# Binder edits against a Pseudomonas DUF7660 protein

The target is a DUF7660 domain-containing protein from Pseudomonas.

Target sequence: MATDLYALAEQVEDEAGFLRFLAALAADWEEDRRLAAANPPKPFGPSPLGWENGSIGGFLDAAATWGEDSRDGLPGYSRPENAWRRAAQLMLAGKFYE

Starting binder sequence: SLARLRRAFERLAREALRRGGLSEAEARAFYRNAKRGGASAVEIYVVAKSVREELGLDYAYREFIKVIKEMRREERRARQ

The two are predicted to dock like this:
């Protein structure tokens, strides 16, 4: 079963929770790469688990850009006051945002 | 307003498919016009991604996002 990274990020309350989230995000990347190797996606198509960014630079840029876009919240997203939870959400955006 | 934005992007993407390309100038113009019309960067992203996912217009989406990423980097640099 794929990990619900959105729910996991929302549950982060401290450093230990953030570290667990980060490990889960890393595992999600490795599984995505394994699935893509076994059944390559069509040209320009999405990756199996929804990774839009496949380079360190692209991931960091996406996290930073989403962080700026969501600084004051978004429709359907309330910025948490907890810095560890916010950080987990930024890392998750590194996966999907562009 | 989001429905209109979606229709506009869908039109852009289908035209790009017909021509075999999406120019940098077209992508930039779309983004600027959407922002002028009140759309946020997140709204533009969400619309483009939904059109990709629902209609399978992956090529046009990728070309559009490539240009928008560069525009966002330029905007960030200009604020420094």
């Amino acid at each position: 079963m794929a990990t619900d990274l959105y729910a996991l990020a929302e549950q982060v309350e401290d450093e230990a929770g953030f570290l667990r989230f980060l490990a889960a995000l890393a595992a999600d990347w490795e599984e995505d790469r394994r699935l893509a190797a076994a059944n390559p996606p069509k040209p320009f198509g999405p990756s199996p688990l929804g990774w839009e960014n496949g380079s360190i630079g692209g991931f960091l840029d996406a996290a930073a850009t989403w962080g700026e876009d969501s600084r004051d919240g978004l429709p359907g997203y309330s910025r948490p006051e907890n810095a560890w939870r916010r950080a987990a959400q930024l890392m998750l955006a590194g996966k999907f945002y562009e | 307003s989001l429905a209109r934005l979606r229709r506009a992007f869908e039109r852009l993407a289908r035209e790009a498919l017909r021509r075999g390309g999406l120019s940098e100038a077209e992508a930039r113009a779309f983004y600027r016009n959407a922002k002028r019309g009140g759309a946020s960067a997140v709204e533009i992203y969400v619309v483009a991604k939904s059109v990709r996912e629902e209609l399978g217009l992956d090529y046009a989406y990728r070309e559009f996002i490539k240009v928008i990423k560069e525009m966002r980097r330029e905007e960030r640099r200009a604020r420094q």

All structures and binding effects described here are computed predictions, and none has been measured.

## Around the target's C-terminal loop

Q: Trial 1 makes the binder edit Y45L. Is its predicted effect beneficial, detrimental or neutral?

A: Strongly detrimental. Y45, on binder helix 3, hydrogen-bonds to the backbone of target F96 and rests against target Y97 and E98. Leucine has neither the hydroxyl nor the flat ring for these contacts, and the variant has no reliably modelled position on the target.

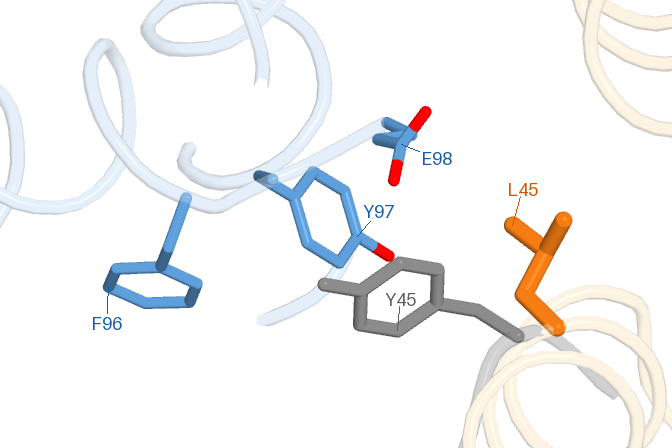
Y45L is shown with the old side chain in gray, the new one in orange, and target F96, Y97 and E98 in blue. The close-ups each come from a single predicted structure, whose polar contacts are dashed; only those that persist from model to model count as bonds in the text.

Q: Is a gain, a loss or no change predicted from Y45F in trial 2?

A: A large loss. Phenylalanine keeps the ring and gives up only the hydroxyl, yet the binder's placement again becomes uncertain. This suggests that the hydrogen bond to target F96 is a major part of what tyrosine provides.

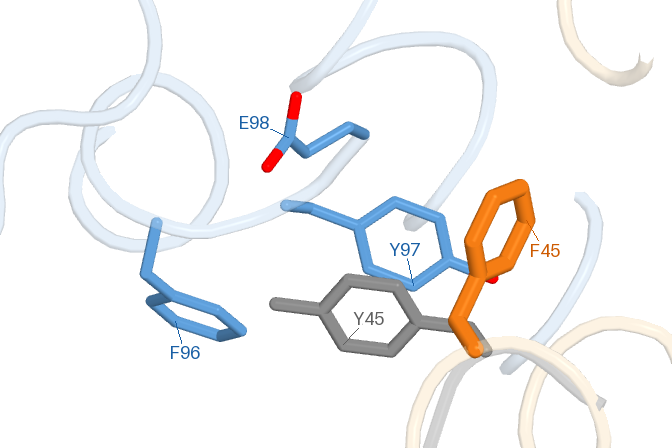
Y45F is laid onto the earlier design's pose beside target F96, Y97 and E98.

Q: Is R62D/I65K, in trial 3, a predicted upgrade over the best design so far?

A: No, it's a steep downgrade. On binder helix 4, R62 lies against target F44 and forms salt bridges with target E52 and E98, while binder I65 also touches E98. The variant yields no dependable complex. Aspartate may repel the two glutamates, but the edits cannot be judged separately.

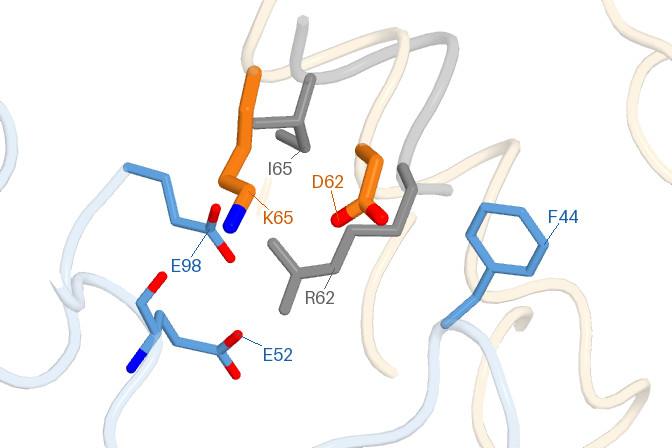
R62D/I65K is overlaid on the earlier pose with target F44, E52 and E98.

Q: With V42T in trial 4, would the binder be expected to hold the target more firmly?

A: No, about as firmly as before. V42, on binder helix 3, sits against target D69 and L74. The similarly sized threonine keeps the L74 contact and hydrogen-bonds to target D69 and Y97. Those bonds may only repay the cost of taking a hydroxyl out of water. Valine stays.

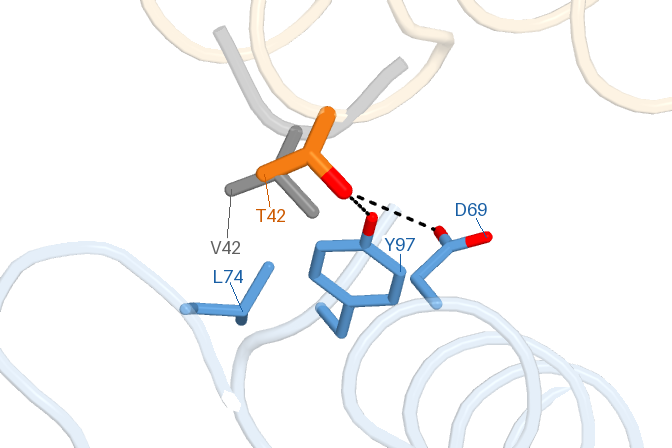
V42T appears with target D69, L74 and Y97.

Q: Which label fits the prediction for A41L/Y45L in trial 5: beneficial, detrimental or neutral?

A: Detrimental, by a wide margin. A41, on binder helix 3, only grazes target D69 and Y97, and the variant cannot be placed with confidence. Y45L is already damaging alone, and a larger side chain at position 41 does not rescue it.

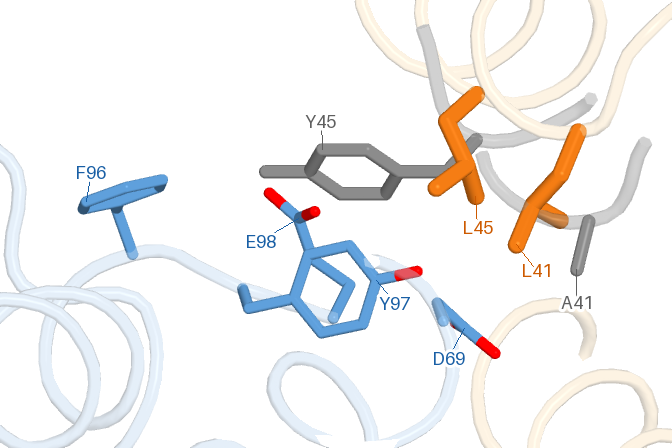
A41L/Y45L is shown near target D69, F96, Y97 and E98.

## Along binder helix 4

Q: Does the prediction show a gain, a loss or no change from E43D/Y59R in trial 6?

A: A gain. Binder position 43, on helix 3, makes no lasting target contact with either side chain. At position 59, on helix 4, arginine leans on target F44 as tyrosine does. Added positive charge may suit this acidic target, but the contacts do not explain the gain, and neither edit can take sole credit. Both are carried forward.

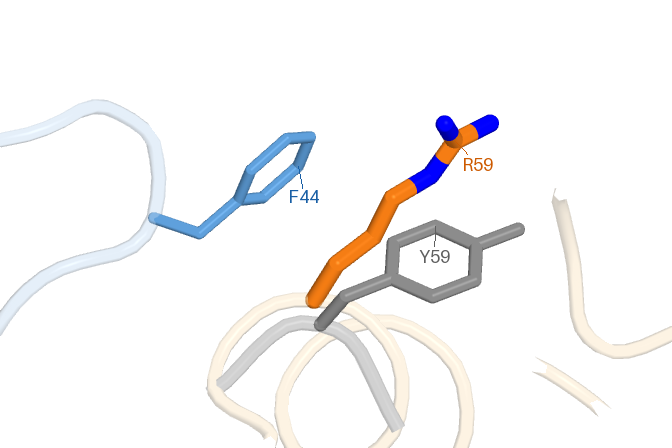
Y59R is shown beside target F44.

Q: In trial 7, is R76Y a computed upgrade over the best design so far?

A: No, it's a downgrade. Binder R76 forms salt bridges with target D61 and E68 and a hydrogen bond with target T65, all on one helical face. Tyrosine merely brushes E68. An uncharged ring seems a poor substitute for a long, positive side chain between acidic residues.

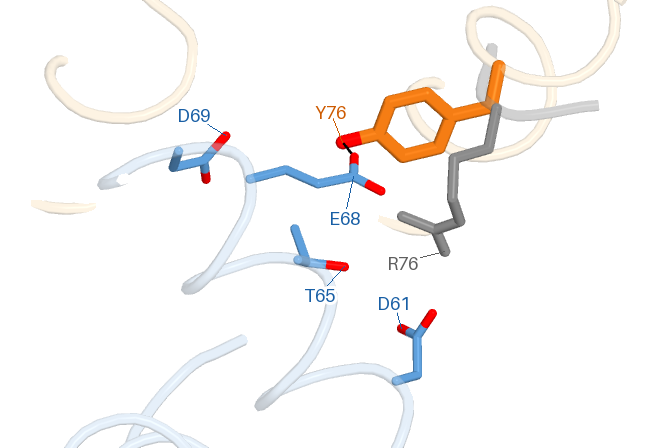
R76Y appears with target D61, T65, E68 and D69.

Q: Would R59L, in trial 8, make the modelled binder hold on more firmly?

A: No, less firmly. Leucine still lies against target F44, so no lost contact accounts for the drop. Since tyrosine, arginine and leucine all reach that ring, arginine's advantage over leucine may come from longer-range attraction to the negatively charged target. R59 stays.

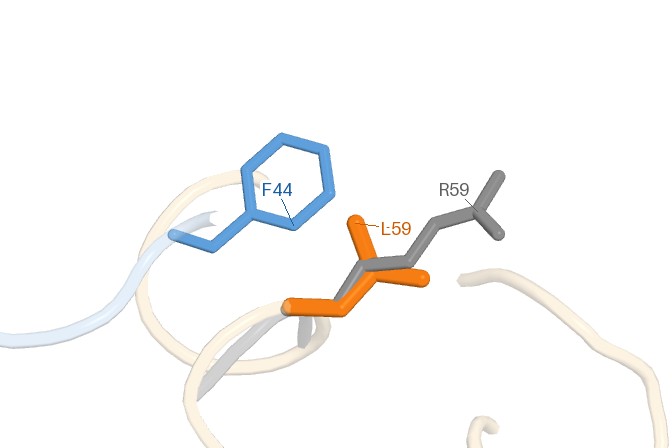
R59L is drawn next to target F44.

Q: Choose a label for the predicted effect of I65M in trial 9: beneficial, detrimental or neutral?

A: Beneficial. Isoleucine and methionine both rest against target E98, so the partner is unchanged. Methionine is longer, unbranched and more flexible, and may fit the glutamate more closely, although the contacts alone do not show why it does better. M65 joins D43 and R59 in the best design so far.

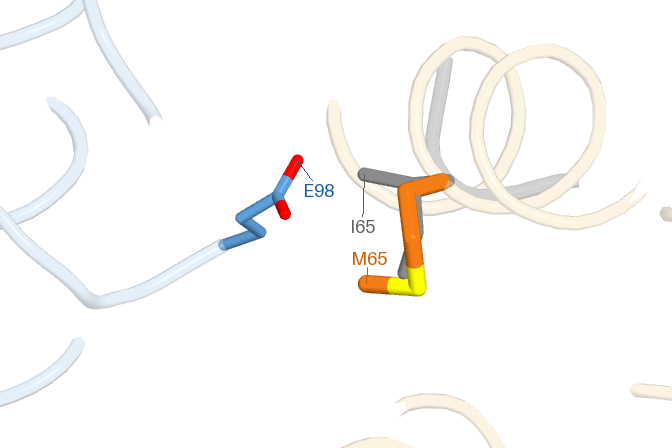
I65M is shown with target E98.

Q: Gain, loss or no change in predicted binding from R62K/R72M in trial 10?

A: A large loss. In the best design so far, binder R62 touches target F44, hydrogen-bonds to its backbone, and pairs with target E52 and E98. Binder R72 forms a salt bridge with target D69. After the edits, no trustworthy bound arrangement emerges. Lysine keeps the charge but lacks arginine's broad hydrogen-bonding group, while methionine has no charge at all, so either edit could be responsible.

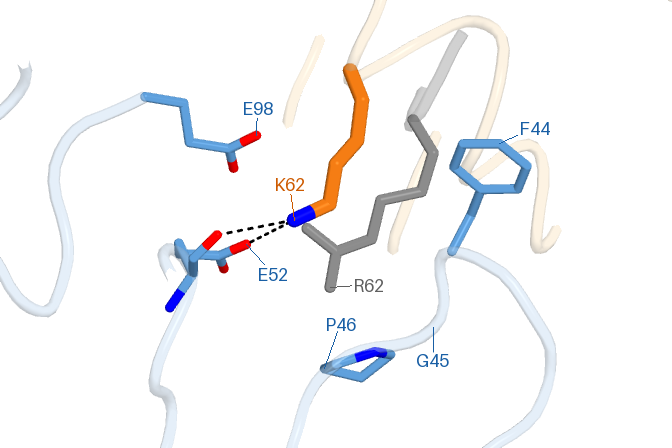
R62K appears among target F44, G45, P46, E52 and E98.

Q: Is R62M/R72N, in trial 11, an expected upgrade for binding?

A: No, it's a severe downgrade. Both replacements are neutral and cannot form the salt bridges to target E52, E98 and D69, and the binder's position is left unresolved. Lost charge pairing is a likely cause, though this trial cannot divide the damage between the two sites.

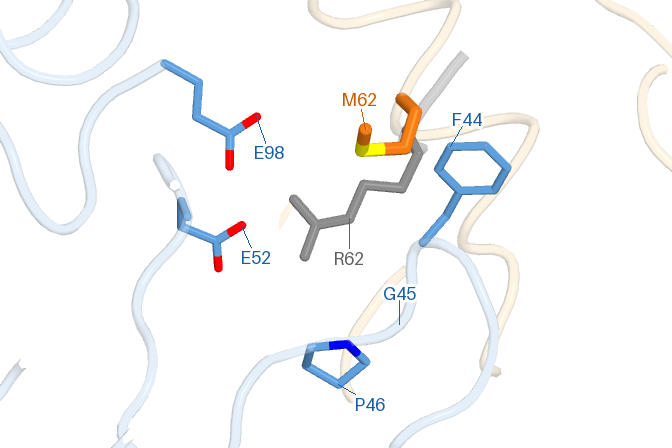
R62M is drawn with target F44, G45, P46, E52 and E98.

## Binder helices 2 and 3

Q: With G37D in trial 12, is the binder predicted to grip the target more firmly?

A: No, about as firmly as before. Position 37 is on binder helix 2, and neither glycine nor aspartate makes a consistent contact with the target, which probably explains the indifference. The edit is not kept.

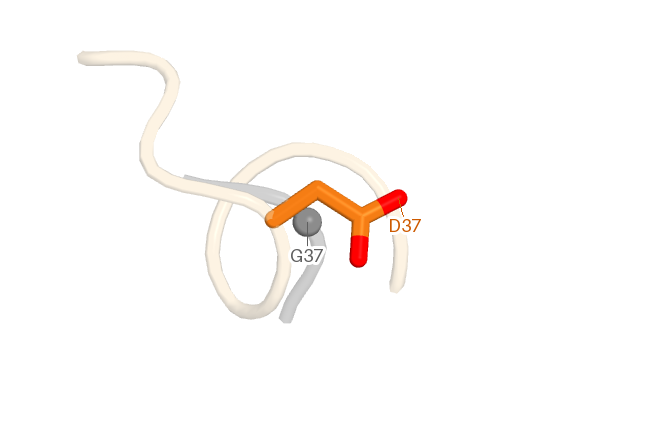
G37D is shown with no target residue close enough to draw.

Q: Is V42L/Y45W, in trial 13, computed to be beneficial, detrimental or neutral?

A: Detrimental. Binder L42 still touches target L74 but trades target D69 for Y97. Binder W45 spreads across target F96, Y97 and E98 without the hydrogen bond to the F96 backbone. That missing bond fits the other losses at position 45, and the larger ring may compensate in part, but the share due to V42L is unknown.

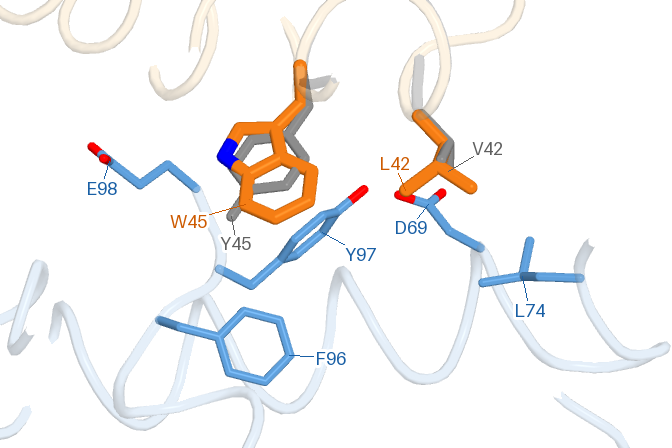
V42L/Y45W appears with target D69, L74, F96, Y97 and E98.

Q: Does V42K bring a predicted gain, a loss or no change in trial 14?

A: A large loss. Valine fits against target D69 and L74, whereas the lysine variant has no convincing docked position. A nearby aspartate might seem to invite a positive charge, but lysine may be too long or too costly to bury beside L74. The tolerance for compact, uncharged threonine supports that reading.

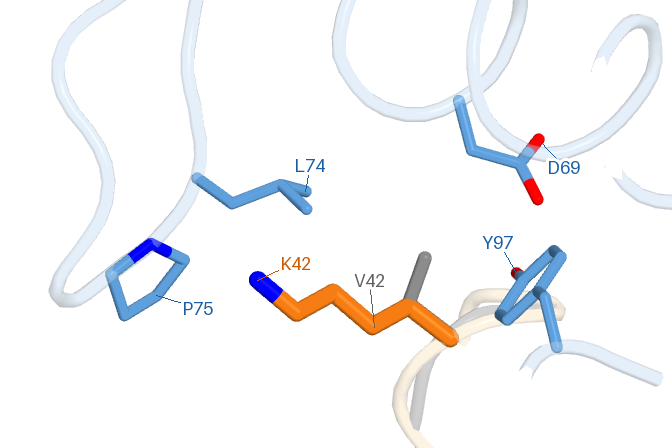
V42K is laid onto the earlier pose near target D69, L74, P75 and Y97.

## Binder helix 4 opposite target D69 and E98

Q: Is R72H, in trial 15, a predicted upgrade over the best design so far?

A: No, it's a major downgrade. Histidine is shorter than arginine and mostly uncharged at neutral pH, so it is unlikely to keep the salt bridge with target D69. The modelled complex becomes unreliable. Here position 72 changes alone, showing that it matters even with binder R62 intact.

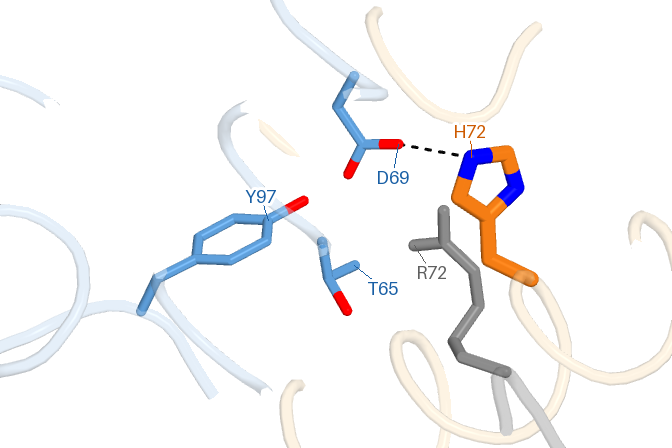
R72H is shown with target T65, D69 and Y97.

Q: Would Y61F, in trial 16, be expected to make the binder hold on more firmly?

A: No, far less firmly. Binder Y61 both lies against target E98 and hydrogen-bonds to it. Phenylalanine lacks the hydroxyl, and the variant's binding mode is uncertain. As at binder position 45, the ring alone appears insufficient.

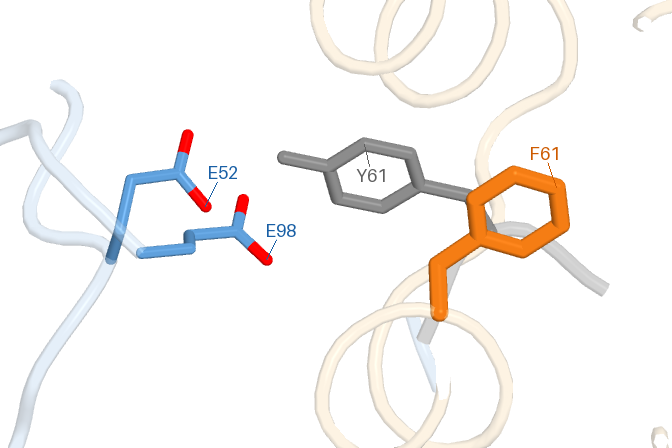
Y61F is drawn beside target E52 and E98.

Q: Which label suits the predicted effect of I68K in trial 17: beneficial, detrimental or neutral?

A: Beneficial. Binder I68 has no persistent target contact, but lysine reaches target E98, rests against it and hydrogen-bonds to its backbone. E98 ends the target chain, and a long, positive side chain plausibly suits that acidic terminus. The edit is kept.

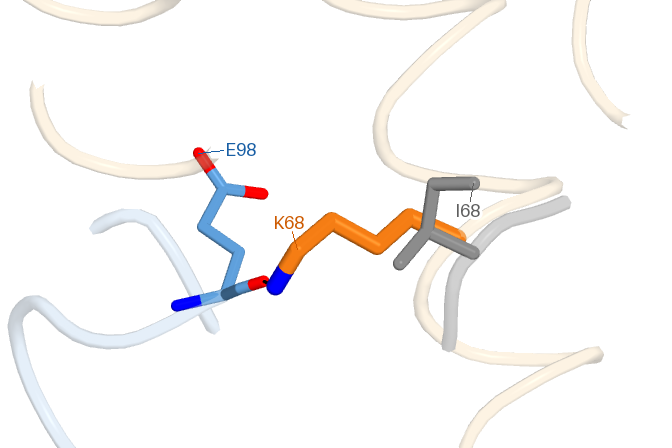
I68K appears with target E98.

## The whole interface

The best design overall carries E43D/Y59R/I65M/I68K. Its predicted binding ranks far above that of the start, and its interface is modelled with confidence.

Final binder sequence: SLARLRRAFERLAREALRRGGLSEAEARAFYRNAKRGGASAVDIYVVAKSVREELGLDRAYREFMKVKKEMRREERRARQ

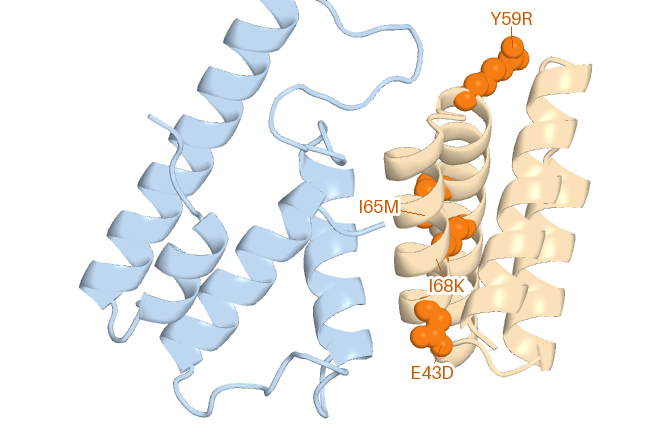
The final complex shows the target in pale blue and the binder in pale orange, with side chains that differ from the start as orange spheres.

The predictions favor a binder that meets this target's acidic surface with long, positive side chains. Binder R72 pairs with target D69, and binder R76 with target D61 and E68, and single edits support both. Binder R62 bridges target E52 and E98, though it is tested only in paired edits. Binder K49, R52, K69, R73 and R79 add salt bridges whose importance is untested.

Around the target's C-terminus, the predictions favor tyrosines at binder positions 45 and 61, hydrogen-bonding to target F96 and E98 respectively, along with a flexible methionine at 65 and a lysine at 68. Elsewhere on the binder, position 42 suits a compact valine or threonine, and position 59 does better with arginine than with leucine against target F44.

The changes to avoid are removing either tyrosine hydroxyl, replacing the salt-bridging arginines with neutral or acidic residues, and putting lysine at binder position 42. Even against this acidic target, the predicted value of an added positive charge depends on where it sits.